User: The target is protein mmf1 from Dothideomycetes, and the starting binder is a nanobody. Residues are numbered sequentially along each chain.
Target sequence: MIEGTVQDRTKQILQNLASVLEAAGSDMSRVIKVNIFLTDMGDFGAMNEVYDTFFTAPKPARTCVAVKSLPLGTDVEIECIASTDSPKL
Starting nanobody sequence: QVQLVESGGGLVQAGGSLRLSCTASGYIDSFTRLAWYRQAPGKERELVAAIYLPGIIKYADSVKGRFTISRDNTKNTVSLQMDSLKPEDTAVYYCNAREFYAGSASVEDFWGQGTQVTVSS

Predicted starting complex, target first:
Amino acid sequence: MIEGTVQDRTKQILQNLASVLEAAGSDMSRVIKVNIFLTDMGDFGAMNEVYDTFFTAPKPARTCVAVKSLPLGTDVEIECIASTDSPKL
Amino acid sequence: QVQLVESGGGLVQAGGSLRLSCTASGYIDSFTRLAWYRQAPGKERELVAAIYLPGIIKYADSVKGRFTISRDNTKNTVSLQMDSLKPEDTAVYYCNAREFYAGSASVEDFWGQGTQVTVSS
Repeated sequence: MIEGTVQDRTKQILQNLASVLEAAGSDMSRVIKVNIFLTDMGDFGAMNEVYDTFFTAPKPARTCVAVKSLPLGTDVEIECIASTDSPKL
Repeated sequence: QVQLVESGGGLVQAGGSLRLSCTASGYIDSFTRLAWYRQAPGKERELVAAIYLPGIIKYADSVKGRFTISRDNTKNTVSLQMDSLKPEDTAVYYCNAREFYAGSASVEDFWGQGTQVTVSS
């Protein structure tokens, strides 16, 4: 878990996702769905301030919900689904 | 501006070993990938090995099992251990760092000056 603000954690998570997508033959522009989990919806504004810098239009579909707790005591978790190269014909 | 400095190149006999090192200096933001490329005379530059943020590592088939990429995050250093060297490994080896720019959702590559590796038979 990255110390600091929810903004710092959000930035690190999204940078890691960008790296994972590239390694898998994808990239952030190919993201179609993002799920965001917060332990306190009061953090939405702070999280979203960072999130908006990682995506350009058209932005992926997004779900953000509050949960009771997250692994390792973090306050934010983000996952995504992205496309890769076109299916084989 | 990020600058990458390679070291460790030289002349070595076939079957020998060399260790390349690359240190990033200057302003350093979060890199999403660090890599080694090589370019032999008259050939296109090719990827040799890459390491991604969560520790995912990829190798070109021609070097798999012989080369090992590693990084030291505390020194912003990426290394390439090259064992069982062959004459066909002769090339200029380039350090590459890739950064993802969140504001524009784009990537930028930074390159070192290159270090010569020559493997004699």
The structures here, and every effect on binding, come from a structure prediction model and its evaluation of the interface, not from experiments. Trial 1 makes the substitution L53→G in CDR2 of the nanobody. What happens to predicted binding?

Advisor: Predicted binding is reduced, so the starting design remains the parent. In it, binder L53 packs against target Q15 and S19, and its backbone hydrogen-bonds to S19. With G53 the model no longer settles on a confident placement, so no new contacts can be read. A likely reason is that glycine has no side chain to fill the space leucine occupies.

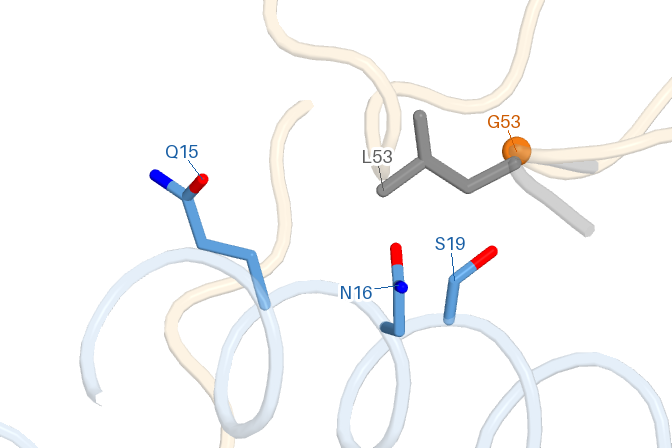
Close-up of L53→G laid onto the parent's pose, with the old side chain in gray, the new one in orange and target residues Q15, N16 and S19 in blue. In every panel, a dashed line is a polar contact in that particular model; the description keeps to bonds found in a majority of the models.

User: Trial 2 stays in CDR2 with I56→Y. Is the larger aromatic side chain a stronger choice there?

Advisor: No, I56→Y is predicted to impair binding, and the parent is kept. I56 packs on target A23, a small nonpolar residue on a helix. The Y56 variant has no reliable modelled pose, so its contacts are unknown. Tyrosine is much bulkier than isoleucine and adds a polar hydroxyl, which may suit this spot poorly.

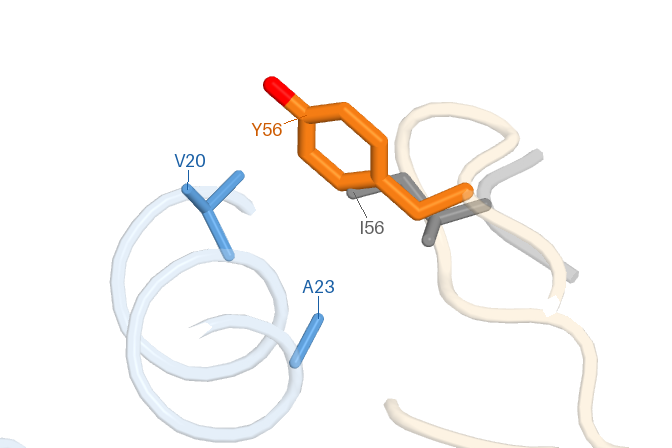
Close-up of I56→Y beside target residues V20 and A23.

User: Trial 3 tests P54→L, also in CDR2. How does that fare?

Advisor: It is expected to be a much stronger binder, and L54 is carried forward in the new parent. P54 packs on target V20, whereas L54 packs on target N16. Leucine's longer, more flexible side chain may simply reach the helix better. One contact exchanged for another is a thin explanation for so large a predicted gain, though, so part of it remains unexplained.

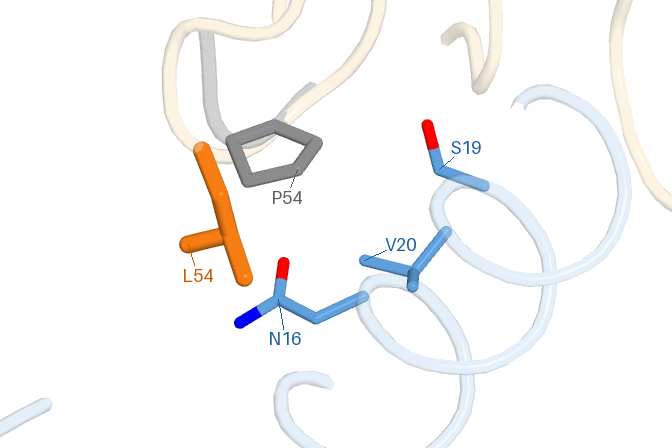
Close-up of P54→L beside target residues N16, S19 and V20.

User: Trial 4 returns to position 53, now beside L54, with L53→F. Does a bigger nonpolar side chain work?

Advisor: L53→F is predicted to be very harmful, and the parent stays as it was. L53 here packs on target Q15, N16 and S19 while its backbone hydrogen-bonds to S19. With F53 the model finds no dependable arrangement of the two proteins. The aromatic ring is wider than leucine's side chain, so crowding against the helix is a plausible cause.

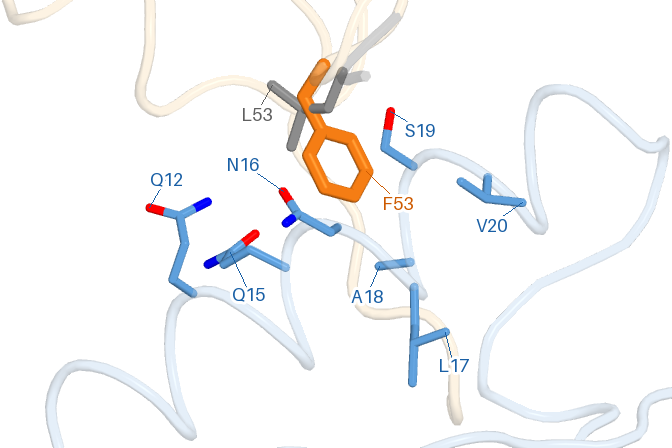
Close-up of L53→F laid onto the parent's pose, near target residues including Q15, N16, S19 and V20.

User: Trial 5 changes three neighbours in CDR3 at once: G103→L/S104→R/A105→G. What is the combined effect?

Advisor: Predicted binding is reduced, and none of the three is kept. In the parent, all three residues make only marginal contact: G103 with target T53, S104 with T56, and A105 with F54 and T56. L103 gains packing on T53 and a backbone-to-backbone hydrogen bond with it, while R104 and G105 still make only light contact with T56. The added contacts at 103 therefore don't bring a better prediction. Because the substitutions come together, the loss can't be pinned on any one of them.

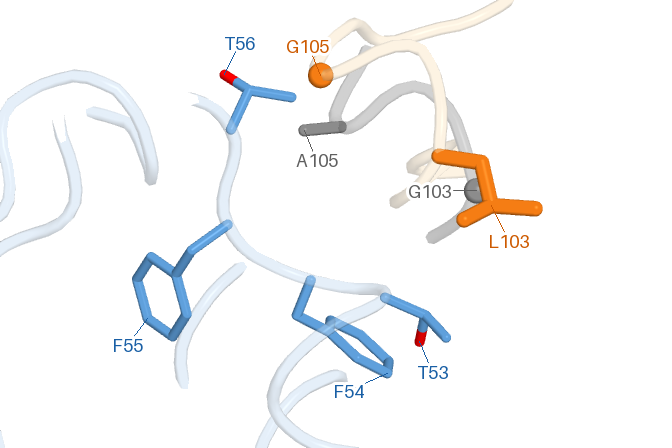
Close-up of G103→L and A105→G beside target residues T53, F54, F55 and T56.

User: Trial 6 makes a single CDR3 substitution, A102→P. Does proline change anything?

Advisor: Predicted binding is essentially unchanged, so the parent keeps A102. Both residues pack on target T53 and F54. Alanine and proline are both small and nonpolar, which may be why one can stand in for the other here.

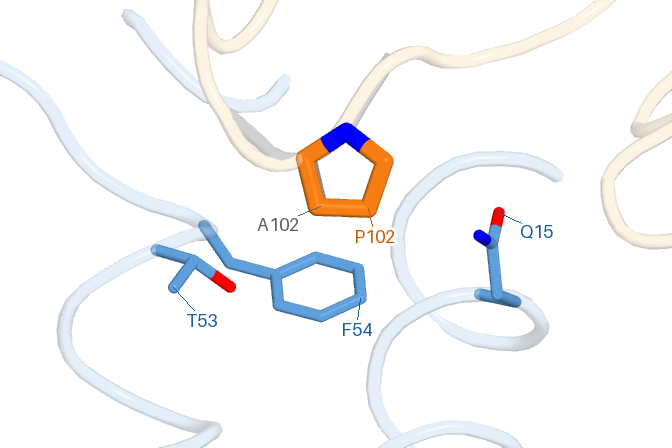
Close-up of A102→P beside target residues Q15, T53 and F54.

User: Trial 7 combines L54→A in CDR2 with S104→R/V107→E in CDR3. What does the model predict?

Advisor: The combination is expected to be a far weaker binder, and the parent is retained. L54 packs on target N16, S104 only grazes T56, and V107 has no steady contact with the target. No trustworthy pose emerges for the triple variant. Shortening L54 to alanine removes most of the side chain that packs on N16, which may contribute, but this trial can't separate that from the two charged residues introduced in CDR3.

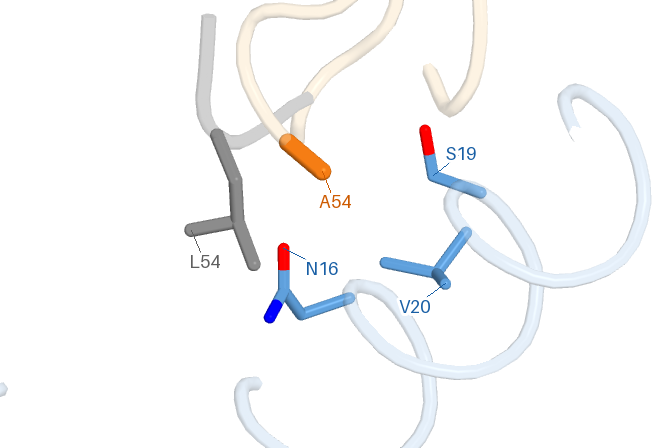
Close-up of L54→A beside target residues N16, S19 and V20.

User: Trial 8 is Y52→N in CDR2. Can a small polar residue replace the tyrosine?

Advisor: Not according to the model: predicted binding falls sharply, and Y52 stays in the parent. Y52 packs on target E22 and A23. With N52, the complex has no confidently modelled geometry. Asparagine lacks the broad aromatic ring, so it probably can't cover the same surface.

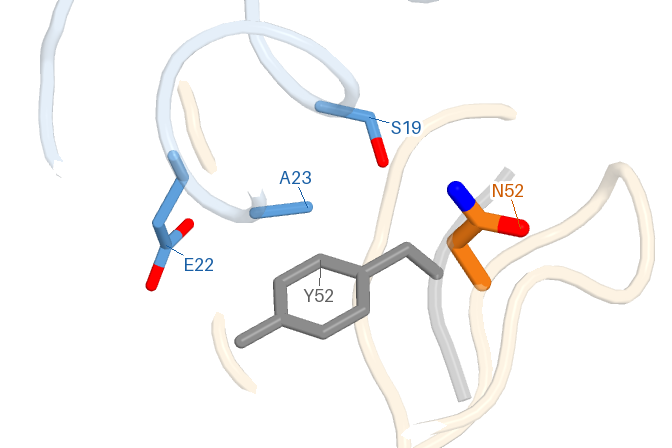
Close-up of Y52→N laid onto the parent's pose, near target residues S19, E22 and A23.

User: Trial 9 moves to CDR1 with T32→I. What follows from giving up the hydroxyl?

Advisor: Predicted binding is improved, and I32 joins L54 in the new parent. T32 packs on target S19, and its backbone hydrogen-bonds to the same residue. I32 keeps that backbone bond and packs more widely, on A18, S19 and E22. Elsewhere, binder A105 gains packing on F55, while R98 loses its packing on E22. The larger nonpolar side chain probably helps by covering more of the helix.

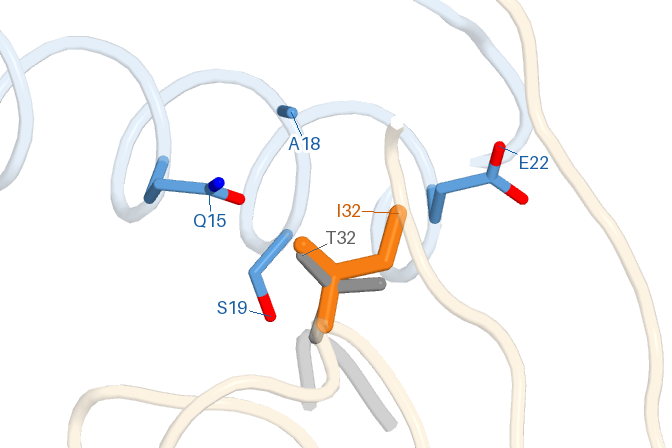
Close-up of T32→I beside target residues Q15, A18, S19 and E22.

User: Trial 10 joins S30→G in CDR1 with Y101→I/A102→P in CDR3. How does the set perform?

Advisor: The set is predicted to improve binding, and all three substitutions enter the parent. The direct contacts say little about why. Position 30 only brushes target Q15 before and after, and position 101 has no steady target contact either way. A102 packs on T53 and F54, while P102 packs on F54 alone. Binder K58 also gains packing on L89. A102→P made no real difference by itself in an earlier parent, but the gain still can't be assigned to S30→G, Y101→I or any pairing of the three.

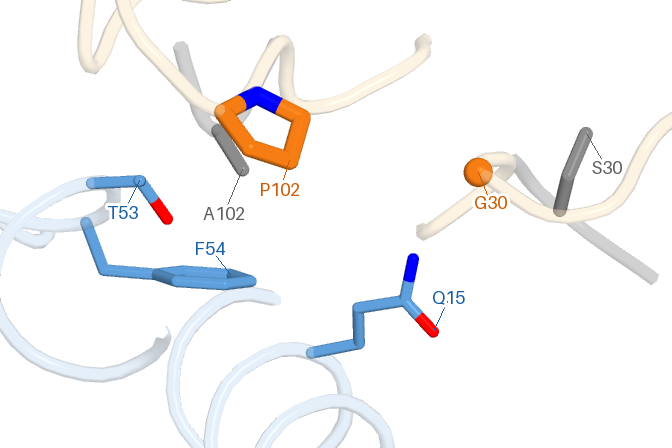
Close-up of A102→P and S30→G beside target residues Q15, T53 and F54.

User: Trial 11 tries L53→I. Is the other branched nonpolar residue interchangeable with leucine?

Advisor: It isn't predicted to be: binding is reduced, and L53 stays. I53 keeps the packing on target Q15 and S19 and the backbone hydrogen bond to S19, and even adds packing on N16. Farther along CDR2, however, I56 loses its packing on V20 and K58 loses its packing on L89. Isoleucine branches closer to the backbone than leucine, so the difference in shape may disturb the neighbours.

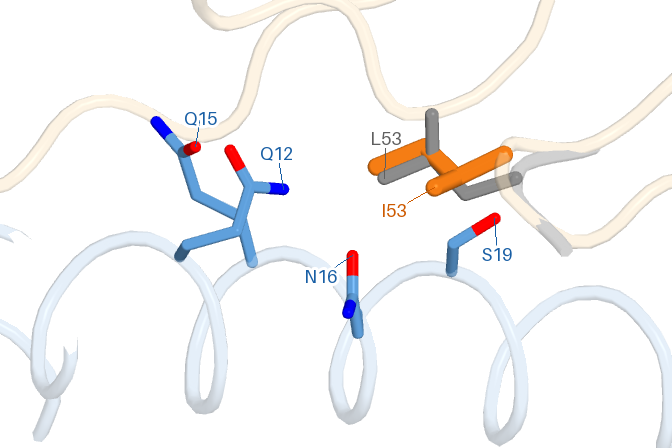
Close-up of L53→I beside target residues Q12, Q15, N16 and S19.

User: Trial 12 is L54→G. This time position 54 changes alone. What is the result?

Advisor: L54→G is predicted to be harmful, and the parent keeps leucine. L54 packs on target N16, but G54 has no steady target contact. I56 also loses its packing on V20, and K58 its packing on L89. Removing the side chain is the likely source of the direct loss. This isolates a cost for glycine, though it doesn't prove that alanine was to blame in the earlier triple variant.

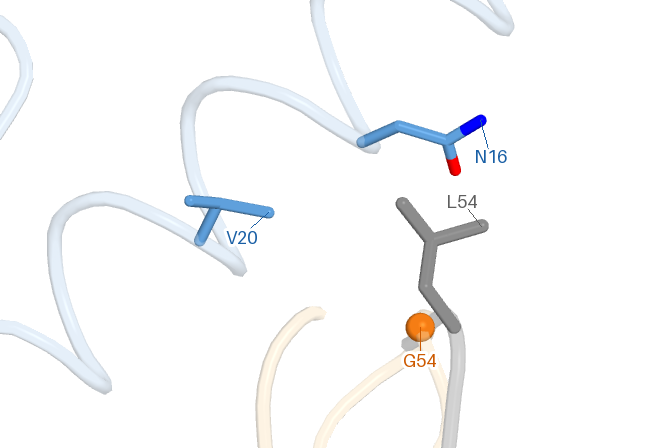
Close-up of L54→G beside target residues N16 and V20.

User: Trial 13 goes to CDR3 with P102→Y. Does a large aromatic residue make more of this position?

Advisor: It makes more local contacts, yet predicted binding is reduced, and P102 is kept. P102 packs on target F54. Y102 still does so, and adds packing on K11 and a hydrogen bond to Q15. Against that, K58 loses packing on L89, F100 on A18, and A105 on F54. The bulk of tyrosine may shift surrounding contacts, at a cost its new ones don't repay.

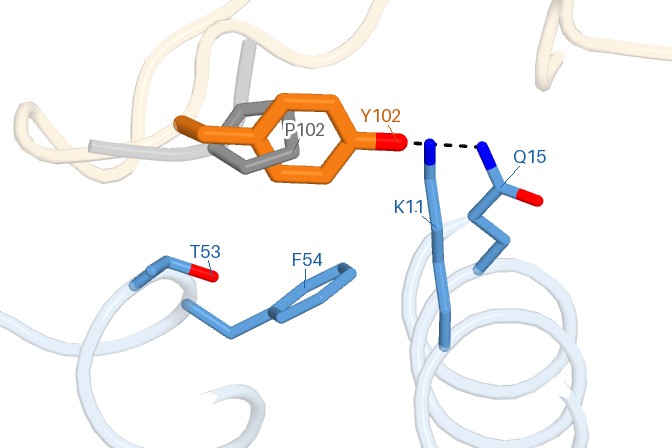
Close-up of P102→Y beside target residues K11, Q15, T53 and F54.

User: Trial 14 changes all three loops: G30→N in CDR1, L54→V in CDR2 and A105→T in CDR3. What does the combination do?

Advisor: It is expected to be a far weaker binder, so the parent is unchanged. Some contacts do increase: N30 packs on and hydrogen-bonds to target Q15, which G30 only brushes, and V54 packs on N16, S19 and V20 where L54 packs on N16. But A105 gives up F54 and F55, with T105 packing on S29 instead. I56 also loses V20, and K58 loses L89. Replacing nonpolar contact with the aromatic pair F54 and F55 by a more polar residue may hurt, but the trial doesn't isolate any of the three substitutions.

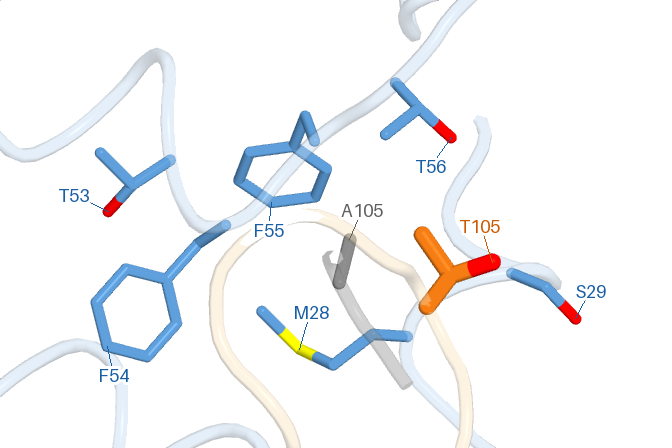
Close-up of A105→T beside target residues including S29, T53, F54 and F55.

User: Trial 15 puts a polar side chain at position 53 with L53→N. How is it predicted to behave?

Advisor: L53→N is predicted to be harmless: binding is about the same, and the parent keeps L53. N53 retains the packing on target S19 and the backbone hydrogen bond to it. It gives up Q15 but packs on N16 and hydrogen-bonds to it. Losses elsewhere are K58's packing on L89 and A105's on F54. The new polar interaction with N16 may offset what is lost.

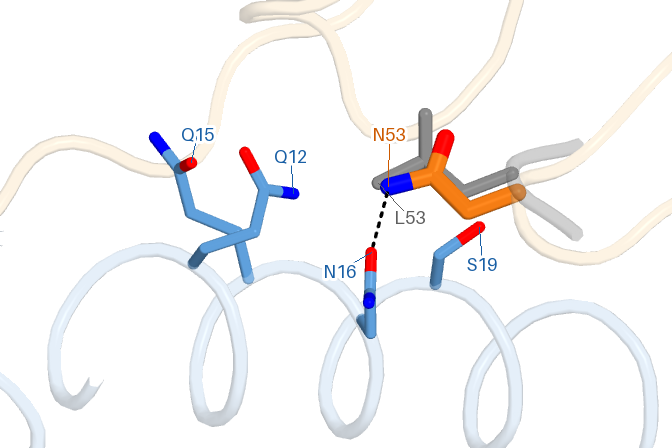
Close-up of L53→N beside target residues Q12, Q15, N16 and S19.

User: Trial 16 lengthens that side chain with L53→Q. Does the amide still work?

Advisor: Here predicted binding is reduced, and L53 remains. Q53 keeps the backbone hydrogen bond to target S19 and packs on that residue, but no longer packs on Q15. It hydrogen-bonds to Q12 instead. Glutamine is longer and more flexible than asparagine, so holding it in place may cost more than the new bond returns.

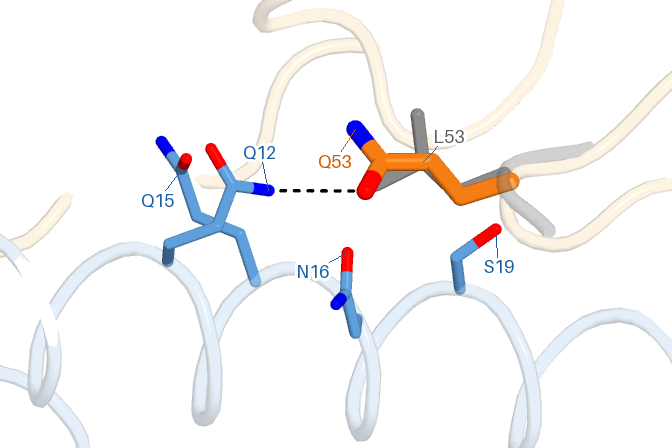
Close-up of L53→Q beside target residues Q12, Q15, N16 and S19.

User: Trial 17 is Y52→Q. Can a longer polar residue do the tyrosine's job?

Advisor: No, it is predicted to impair binding severely, and Y52 is kept. Unlike N52, Q52 has contacts that can be read: it packs on target A23 and hydrogen-bonds to S19. It loses the packing on E22, and I56 loses its packing on V20. One hydrogen bond evidently doesn't make up for the missing aromatic surface in the prediction.

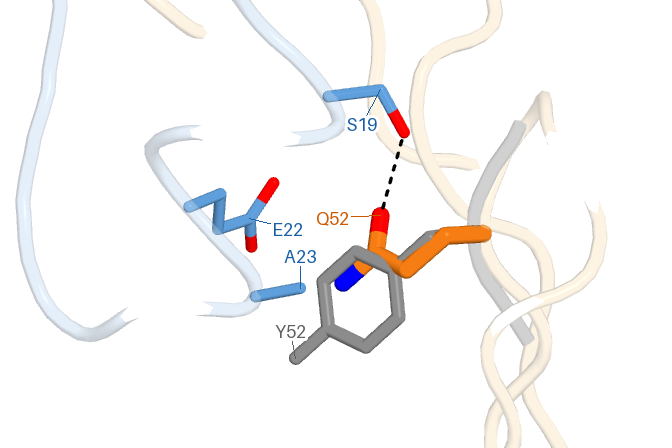
Close-up of Y52→Q beside target residues S19, E22 and A23.

User: Trial 18 combines Y52→L in CDR2 with R98→M/P102→R in CDR3. What becomes of binding?

Advisor: Predicted binding is greatly reduced, and the parent stands. There, Y52 packs on target E22 and A23, R98 forms a salt bridge with E22, and P102 packs on F54. The model reaches no confident pose for the variant. Methionine is uncharged and can't form that salt bridge, a probable part of the loss, but the shares of the three substitutions remain unknown.

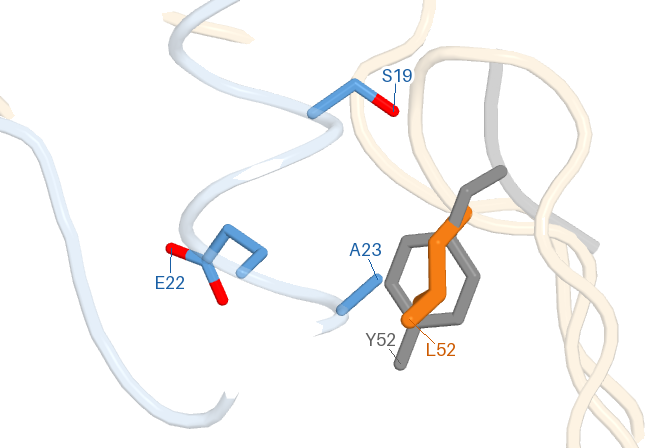
Close-up of Y52→L laid onto the parent's pose, near target residues S19, E22 and A23.

User: Trial 19 makes P102→S in CDR3. Is the small polar residue tolerated?

Advisor: Yes, predicted binding is about the same, and the parent keeps P102. S102 packs on target T53 and F54, while P102 packs on F54 only. K58 loses its packing on L89. Serine is small enough to fit without crowding, which may explain why the swap is tolerated.

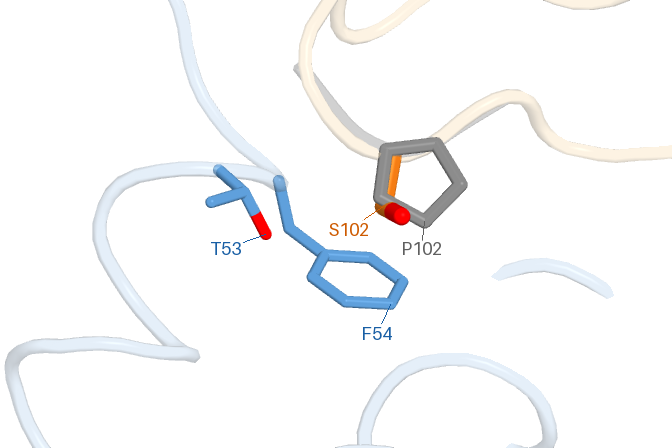
Close-up of P102→S beside target residues T53 and F54.

User: Which design is the overall best, and what does it carry?

Advisor: It is the parent that emerged from trial 10, with P54→L, T32→I and S30→G/Y101→I/A102→P. It is expected to be a much stronger binder than the starting design.
Final nanobody sequence: QVQLVESGGGLVQAGGSLRLSCTASGYIDGFIRLAWYRQAPGKERELVAAIYLLGIIKYADSVKGRFTISRDNTKNTVSLQMDSLKPEDTAVYYCNAREFIPGSASVEDFWGQGTQVTVSS

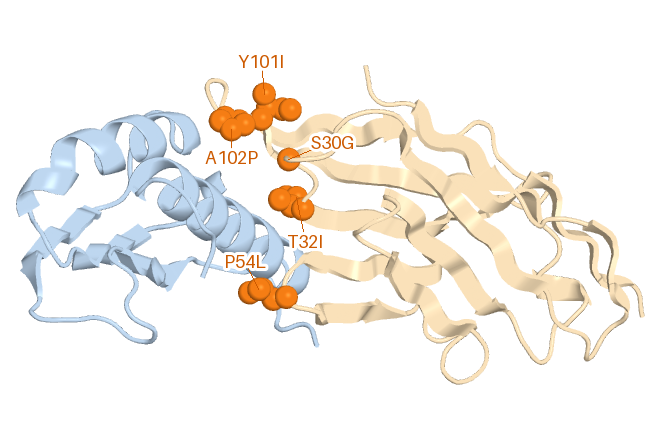
The whole final complex, with the target in pale blue, the nanobody in pale orange and the side chains that differ from the start shown as orange spheres.

User: What does this target want from a binder?

Advisor: The predictions favor a mostly nonpolar surface laid against the target helix that runs through Q15, N16, S19, E22 and A23, with CDR3 reaching F54 and F55.

In CDR1, position 32 favors isoleucine over threonine, with its backbone bond to S19 preserved. In CDR2, keep tyrosine at 52: asparagine and glutamine are each predicted to be very harmful, and leucine appears only in a failed combination. Position 53 is sensitive to shape. Leucine and asparagine are predicted to be equivalent, while glycine, isoleucine, glutamine and especially phenylalanine are worse. Leucine is the best residue seen at 54; proline and glycine are worse, and alanine and valine remain unresolved because they were tested only in combinations. At 56, isoleucine is favored over tyrosine. K58, never varied, hydrogen-bonds to the backbone of A23.

In CDR3, R98 pairs its positive charge with the negative E22, so keeping it is sensible, though its loss was tested only alongside other changes. F100 packs on A18, M28 and F54 and is also untested. Position 102 accepts small residues such as alanine, proline or serine, but tyrosine is predicted to be harmful. A105 packs on F54 and F55, and both combinations that altered it are predicted to be worse.

What to avoid, then, is stripping side chains from 53 or 54, forcing bulk into 53, 56 or 102, and trading Y52 for a polar residue. Nor should contacts simply be counted: Y102 and I53 both gain some, yet are expected to bind more weakly.